The target is a cysteine methyltransferase from an unclassified Methylomonas, or possibly one domain of it.

Target sequence: MTLFIDWQTLAHGPKTTIAVPVFDAGLHLVLRNDVITDASWCVSPPAAMNCPIHGIADQVAHYFAAPDRVDLHLKLLRQGSDYARSVWQQLLLIPAGTTLTYAELATKLGSGPRAVARACRDNPYAGLIPCHRVVAKTGVGGFMGQRSGPFVALKQRILVFESTQHSIAS

Starting minibinder: SLEELAALIERVQRRFDKFLNYFMRRAQEAKAAGDPEAYELWEDIDEEFYDWSNGFMRKLYRLLQ

A model of the two together, with the target as the first chain:
């Protein structure tokens, strides 16, 4: 259920871009060797011919398919302020199938919801660091820097998929 | 070297973190003191500095890739 991050100070080597099908969407990973430097959602799943065989891609796909059963260990390039990383660490503790509001997360951190929202917005590792599990009191809130449109709809679908998987597994 | 560059980037990030922590602390102190004008000012300063510094740091992190 938990992503364990081994933060790296450098990311050397050939650049690899991997498209991982996740739910009815895709997750785009950028790597240098075995260090992930970026993760972003794609609203549509990748074509099968564009999904290279890769051990990290398989691990990520398995993690999303069964987040309660497998711990995932990844190397990520260290980025962000100390505060942003503290927010991302708290995001990693939110189980699939559950959510927190921005205000609830801010209370856990002893901070304010504006600062939490900025750290969520600037998350360079979407999906892996589950900022989609933080919502506004009045709805899902923004996603991927947008307040409406296909990425906000994707956020809603991801939350439904995670909730459905959790309910079935329990 | 890339190792020297990574160390310099880390030092820059640590300096920006000191400013951000200070601004956030001042905002929380103003909130606890019941001073909404000071709270909003410190929050605005924190937000503006965070956005600028994070954008700058993202460019620097690209040099390590």
């Amino acid at each position: 259920m938990t992503l364990f991050i081994d933060w790296q100070t450098l990311a050397h080597g050939p650049k690899t871009t991997i498209a991982v099908p996740v739910f009815d969407a895709g997750l785009h990973l950028v790597l240098r060797n075995d260090v992930i430097t970026d993760a972003s959602w794609c609203v549509s799943p990748p074509a099968a011919m564009n999904c290279p065989i890769h051990g990290i891609a398989d691990q990520v796909a398995h993690y999303f398919a069964a987040p309660d059963r497998v711990d995932l260990h990844l190397k990520l390039l260290r980025q962000g302020s100390d505060y942003a990383r503290s927010v991302w660490q708290q995001l990693l503790l939110i189980p699939a199938g559950t959510t927190l509001t921005y205000a609830e997360l801010a209370t856990k951190l002893g901070s304010g919801p504006r600062a939490v929202a900025r750290a969520c917005r600037d998350n360079p590792y979407a999906g892996l660091i589950p900022c989609h599990r933080v919502v506004a009191k009045t709805g899902v809130g923004g996603f991927m820097g947008q307040r409406s449109g296909p990425f906000v709809a994707l956020k809603q679908r991801i939350l439904v998929f995670e909730s459905t998987q959790h309910s079935i597994a329990s | 070297s890339l190792e020297e560059l990574a160390a310099l980037i880390e030092r820059v990030q640590r300096r920006f973190d000191k400013f951000l922590n200070y601004f956030m602390r001042r905002a929380q102190e103003a909130k606890a003191a019941g001073d909404p004008e000071a709270y909003e000012l410190w929050e605005d300063i924190d937000e503006e500095f965070y956005d600028w510094s994070n954008g700058f740091m993202r460019k620097l992190y690209r040099l390590l890739q």

Nothing here has been measured at the bench: the structures and all effects on binding are computational predictions.

Round 1 makes two changes to the binder, p.Glu10Arg and p.Glu47Lys, and predicted binding is greatly reduced. In the starting design, Glu10 on the first helix forms a salt bridge with target Arg78, while Glu47 on the second pairs with target Arg114 and Arg118. The variant cannot be placed reliably on the target, so its contacts are unknown. Reversing the charges probably turns attraction into repulsion, though neither change can be blamed alone. The starting sequence remains the working design.

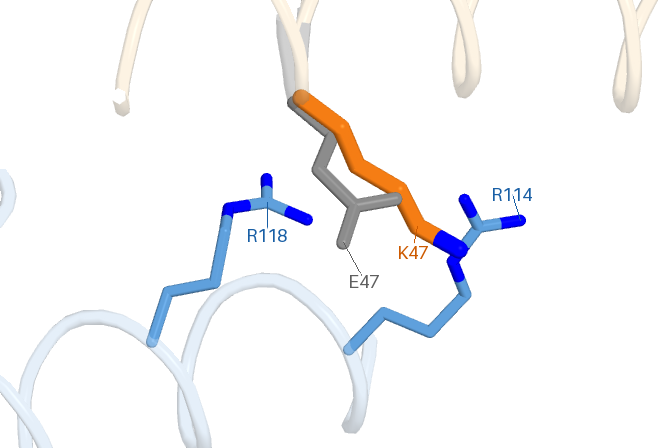
The p.Glu47Lys variant laid onto the earlier pose, with the old side chain gray, the new one orange, and target Arg114 and Arg118 blue. Dashes in these pictures mark polar contacts in a single prediction; the discussion ignores those that don't recur across predictions.

Round 2 tries p.Gln13Met, which is strongly disfavored by the calculation and is dropped. Gln13, on the first helix, rests against target Ser81; with methionine, no trustworthy complex emerges. The side chains are similar in size, so this spot may prefer a polar amide, but the original contact hardly explains so large an effect.

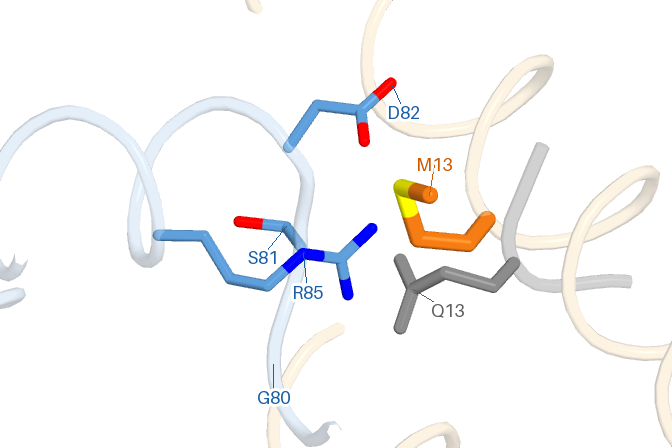
The p.Gln13Met change beside target Gly80, Ser81, Asp82 and Arg85.

In round 3, p.Glu3Ile leaves predicted binding essentially unchanged. Glu3, near the binder's amino terminus, lies against target Leu10, whereas isoleucine finds no lasting partner. That contact seems to contribute little, and Glu3 stays.

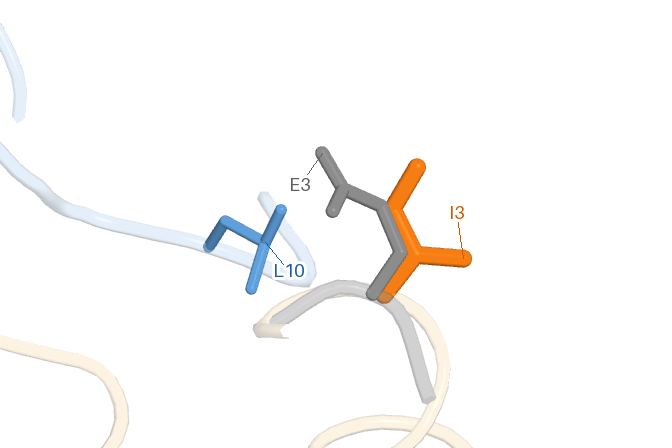
The p.Glu3Ile change, shown with target Leu10.

Round 4 combines p.Gln28Met with p.Asn54His, and the variant is predicted to bind better. On the first helix, Gln28 only grazes the target loop of Gly110, Ser111 and Gly112, while the flexible, nonpolar methionine settles against Ser111. On the second helix, Asn54 hydrogen-bonds to target Asp122, and histidine replaces that bond with a packing contact. A closer fit at either site could account for the gain. Both changes enter the working design.

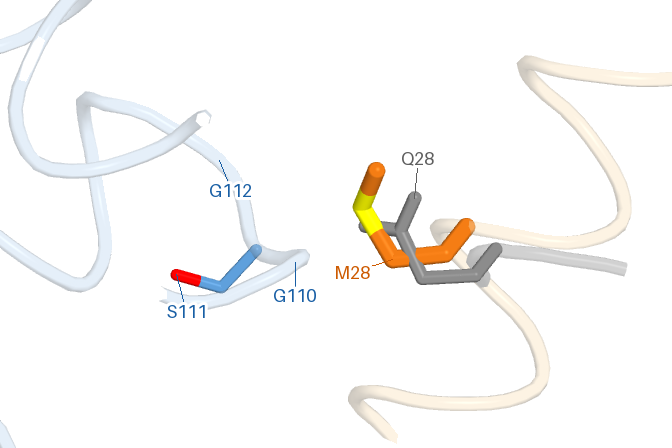
The p.Gln28Met change beside target Gly110, Ser111 and Gly112.

With p.Tyr50Trp in round 5, predicted binding is improved. Tyr50, midway along the second helix, leans on target Arg118 and hydrogen-bonds to Asp122. Tryptophan keeps both interactions and also reaches target Tyr83, Ala84 and Ala119. Its larger indole ring still carries a hydrogen-bond donor, so the benefit probably comes from covering more surface while satisfying the same polar partner. Binder Glu43 also regains a salt bridge with target Arg114. Trp50 is carried forward.

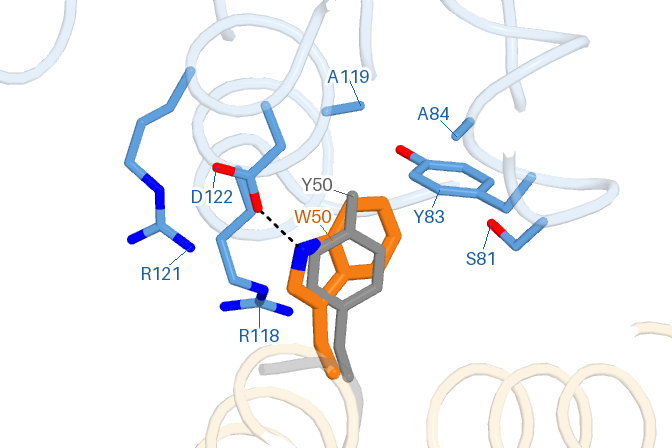
The p.Tyr50Trp change among target Tyr83, Ala84, Arg118, Ala119 and Asp122.

Round 6 pairs p.Glu47Asp with p.Trp50Ala, a combination predicted to bind worse. Aspartate preserves the salt bridges to target Arg114 and Arg118 but loses glutamate's packing against Arg118. Alanine touches only Arg118, giving up tryptophan's wider footprint and its hydrogen bond to target Asp122. Nearby, binder Glu43 loses its packing against Arg114 and its salt bridge to Arg118. Removing the ring is a plausible cause, but both side chains shrink at once. Neither change is kept.

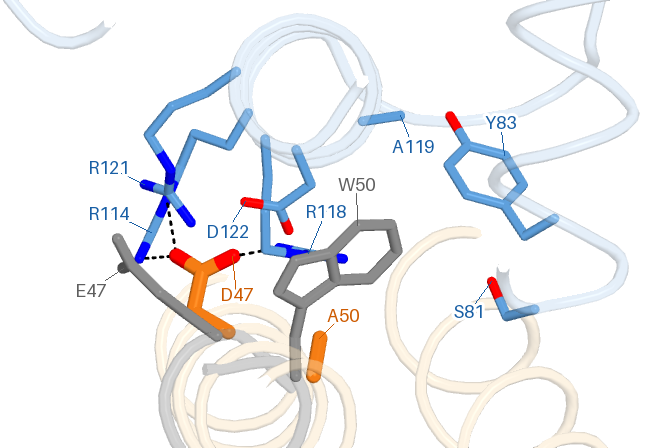
The p.Trp50Ala and p.Glu47Asp changes, with target Tyr83, Arg114, Arg118 and Asp122.

Round 7 introduces p.Trp50Val and p.Tyr61His, and the calculation strongly disfavors the result. In the working design, Trp50 spans the target helices bearing Tyr83 and Arg118, and Tyr61, further along the binder's second helix, lies against target Gln79. The variant has no dependable bound structure. Both replacements are smaller, and valine's side chain cannot hydrogen-bond, so a loss of contact is a reasonable guess. Trp50 and Tyr61 remain.

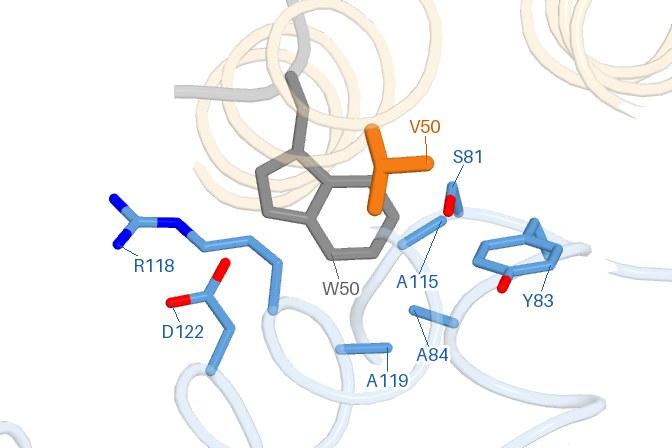
The p.Trp50Val change, shown with target Tyr83, Ala84, Arg118 and Asp122.

In round 8, the variant carrying p.Trp50Ile and p.His54Asn is predicted to bind far worse and is set aside. Trp50 and His54 both contact target Asp122, but the modelled complex is too uncertain to show what their replacements do. Because Asn54 is compatible with a well-defined interface in the starting design, suspicion falls on isoleucine, which has neither a flat ring nor a side-chain donor. That change is not tested alone, however.

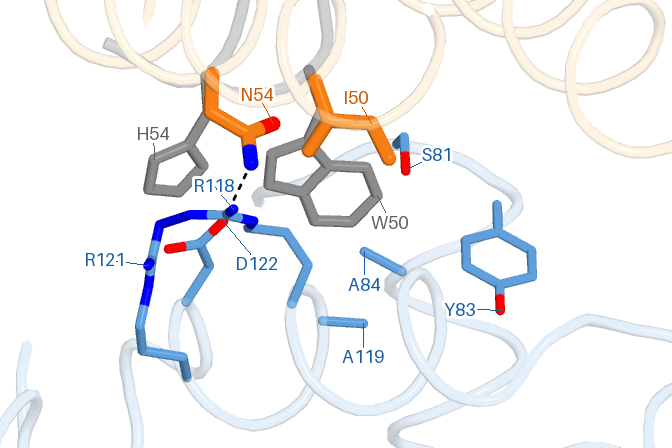
The p.Trp50Ile and p.His54Asn changes, with target Tyr83, Arg118, Arg121 and Asp122.

Round 9 brings p.Leu2Phe and p.Leu20Tyr to the first helix, and predicted binding is reduced. Phenylalanine meets target Leu10 and His12, just as Leu2 does. Tyrosine presses against target Ser81, which Leu20 only brushes. Elsewhere, binder Glu43 loses its salt bridge to target Arg114. The bulkier rings may shift how the binder sits, though their own contacts do not explain the decline. Both leucines are retained.

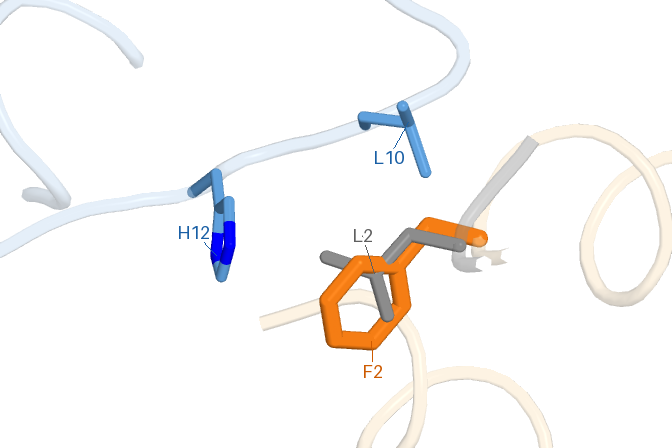
The p.Leu2Phe change beside target Leu10 and His12.

Round 10 tests p.Asp51Glu, with predicted binding about the same. At this second-helix position, either acid forms a salt bridge with target Arg121 while sitting near the negative charge of target Asp122. The extra methylene apparently leaves that balance of attraction and repulsion intact. The working design keeps Asp51.

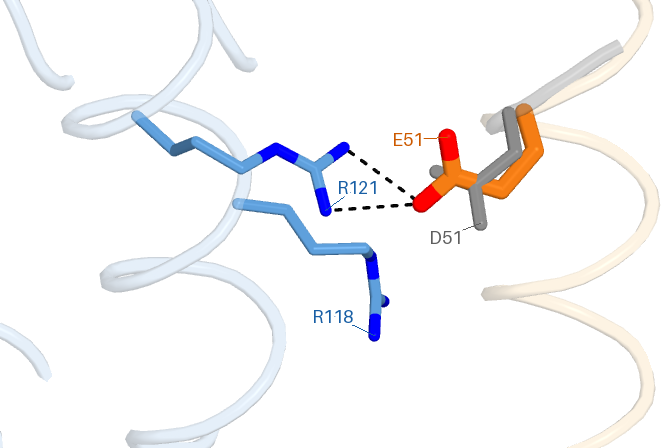
The p.Asp51Glu change near target Arg118 and Arg121.

Round 11 tests p.Asp46Glu, which is disfavored by the calculation. Asp46, also on the second helix, pairs with target Arg118, and so does glutamate, leaving no explanation in the contacts. Perhaps the longer side chain gives up more freedom to make the same bridge. Asp46 stays, and the comparison with position 51 shows how much a conservative swap depends on its setting.

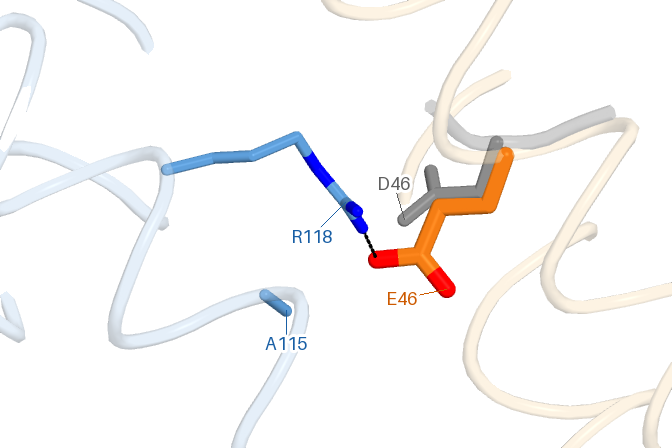
The p.Asp46Glu change near target Ala115 and Arg118.

In round 12, p.Leu64Ile is favored by the calculation. At the end of the second helix, both isomers nestle against target Leu10 and share a backbone-to-backbone hydrogen bond with target Ala11. The differences lie elsewhere: binder Tyr61 gains a hydrogen bond to the backbone of target Gly80, while binder Glu47 loses its salt bridge to target Arg118. Isoleucine branches closer to the backbone and may seat the helix a little differently, though the contacts offer no clear cause. Ile64 joins the working design.

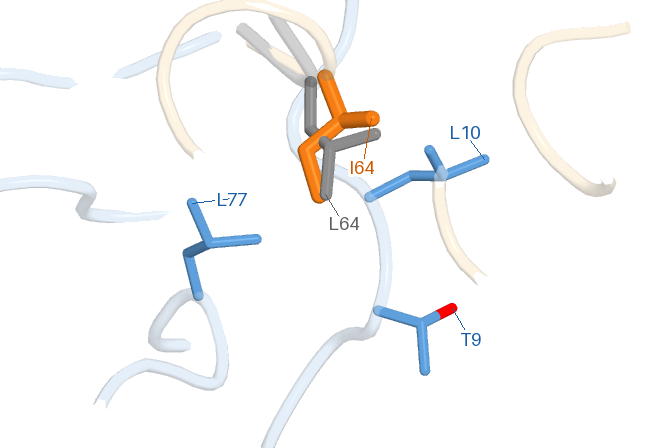
The p.Leu64Ile change among target Thr9, Leu10 and Leu77.

Round 13 makes the change p.Glu47His, and the variant is predicted to bind worse. Glu47 now forms a salt bridge with target Arg114 and lies along Arg118. Histidine, usually uncharged, touches both arginines but bridges to neither. Binder Glu40 and Glu43 also lose their salt bridges to Arg114, and Glu43 no longer rests against it. This suggests that the acids hold the arginine cooperatively. Glu47 is retained.

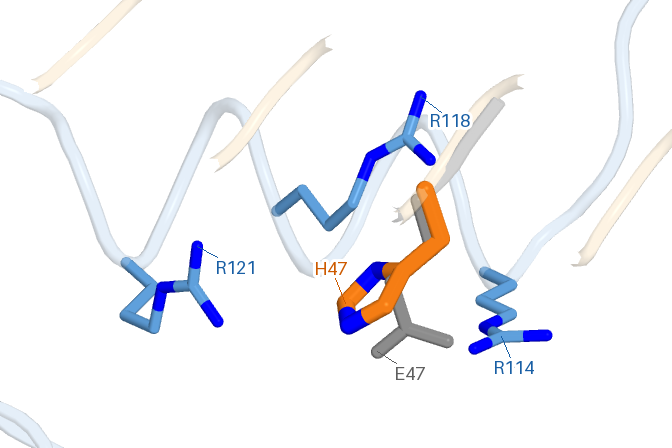
The p.Glu47His change, shown with target Arg114, Arg118 and Arg121.

With p.Met24Leu in round 14, predicted binding is effectively unchanged. Met24, on the first helix, contacts target Tyr83; leucine does too, and adds target Ala115. Binder Met28 also reaches target Gly112, but binder Tyr61 loses its hydrogen bond to target Gly80. These shifts may cancel, or each may be minor. Met24 stays.

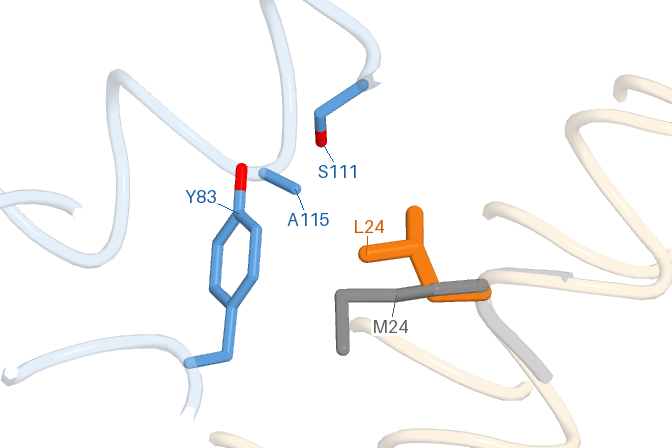
The p.Met24Leu change near target Tyr83, Ser111 and Ala115.

Round 15 joins p.Glu3Val to p.Asp51Met, and predicted binding is sharply reduced. Position 3 only skims target Leu10 with either residue. Methionine gives up Asp51's salt bridge and scarcely reaches target Arg121, although binder Glu47 recovers its bridge to target Arg118. Since position 3 tolerates the similar isoleucine in round 3, the lost acid at 51 is the likelier cause, but it is not isolated here. Both changes are discarded.

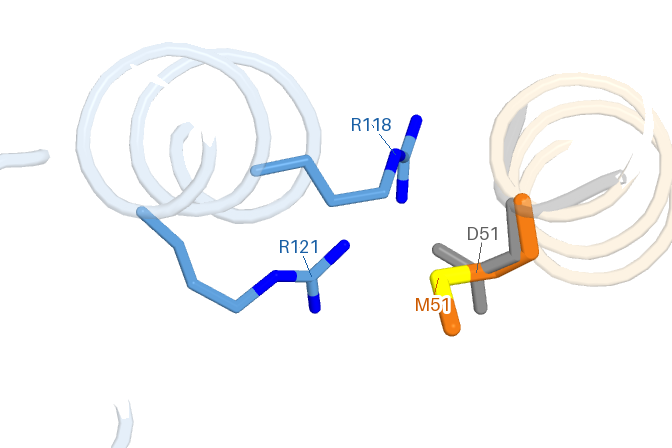
The p.Asp51Met change near target Arg118 and Arg121.

In round 16, p.Arg14Ala makes no appreciable difference to predicted binding. Neither residue at this first-helix position keeps a contact with the target. Binder Glu10, which by now pairs with target Arg85, loses that salt bridge at no evident cost, so the bridge appears dispensable. Arg14 remains.

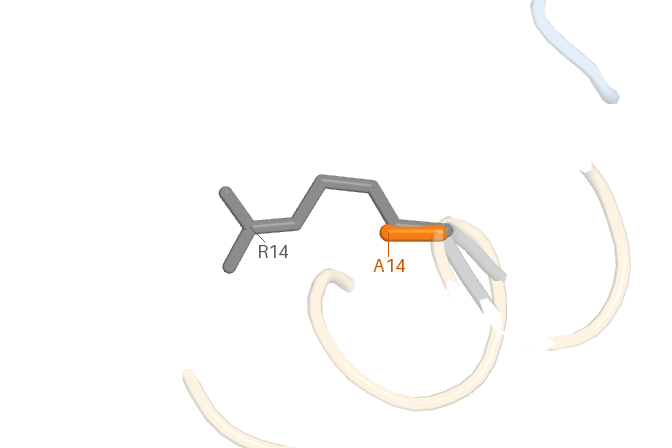
The p.Arg14Ala change, with no target residue close enough to be drawn.

Round 17 combines p.Met24Leu and p.Asp51Glu, leaving predicted binding about level with the working design. As before, Leu24 adds target Ala115 to the contact with Tyr83, and Glu51 preserves the salt bridge to target Arg121 while lying near Asp122. Binder Met28 reaches target Gly112, and binder Glu47 regains its bridge to target Arg118. These extra contacts bring no computed advantage, and neither change is adopted.

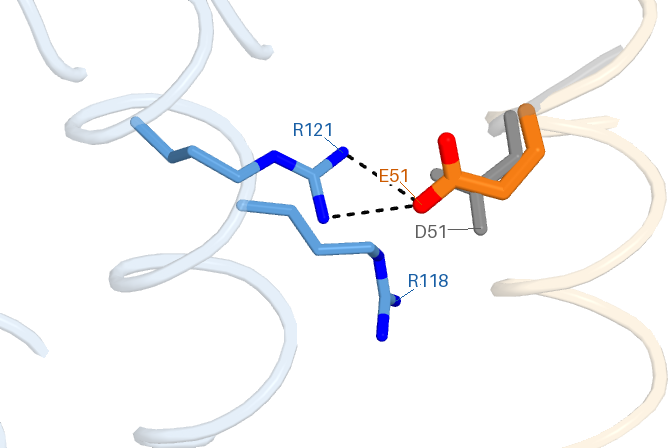
The p.Asp51Glu change in the paired variant, with target Arg118 and Arg121.

The best design overall is the one from round 12, carrying p.Gln28Met, p.Tyr50Trp, p.Asn54His and p.Leu64Ile. It is predicted to bind far better than the starting minibinder, and its interface is modelled with confidence.

Final sequence: SLEELAALIERVQRRFDKFLNYFMRRAMEAKAAGDPEAYELWEDIDEEFWDWSHGFMRKLYRLIQ

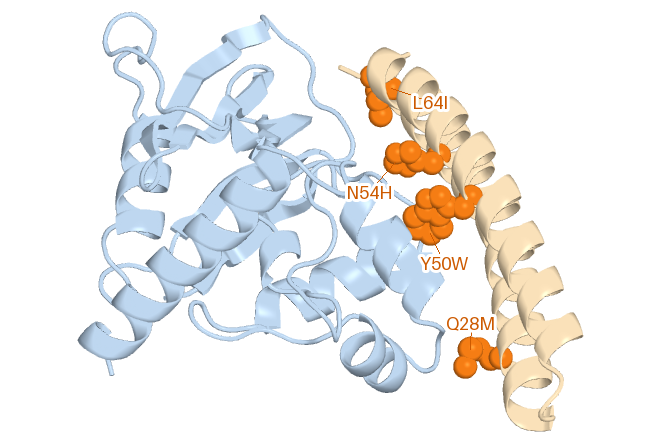
The whole final complex, with the target pale blue, the binder pale orange, and side chains that differ from the start as orange spheres.

For this target, the predictions favor a binder that presents an acidic helix face to Arg114, Arg118 and Arg121. Binder Glu40, Glu43, Asp44, Asp46, Glu47 and Asp51 supply that charge. Aspartate is preferred to glutamate at 46, whereas either serves at 51. Amid these acids, position 50 does best with a large aromatic hydrogen-bond donor: tryptophan covers target Tyr83, Ala84, Arg118 and Ala119 while bonding to Asp122.

Around that centre, the calculation favors polar Gln13 against target Ser81, branched nonpolar Ile64 against target Leu10, and Met28 and His54, judged as a pair, against target Ser111 and Asp122. Methionine and leucine suit position 24 about equally, and positions 3 and 14 appear tolerant. The predictions argue against methionine at 13 and histidine at 47. On the less direct evidence of paired changes, they also discourage positive charges opposite the target's arginines, removal of the acid at 51, small or aliphatic residues at 50, and aromatic rings at 2 and 20 together.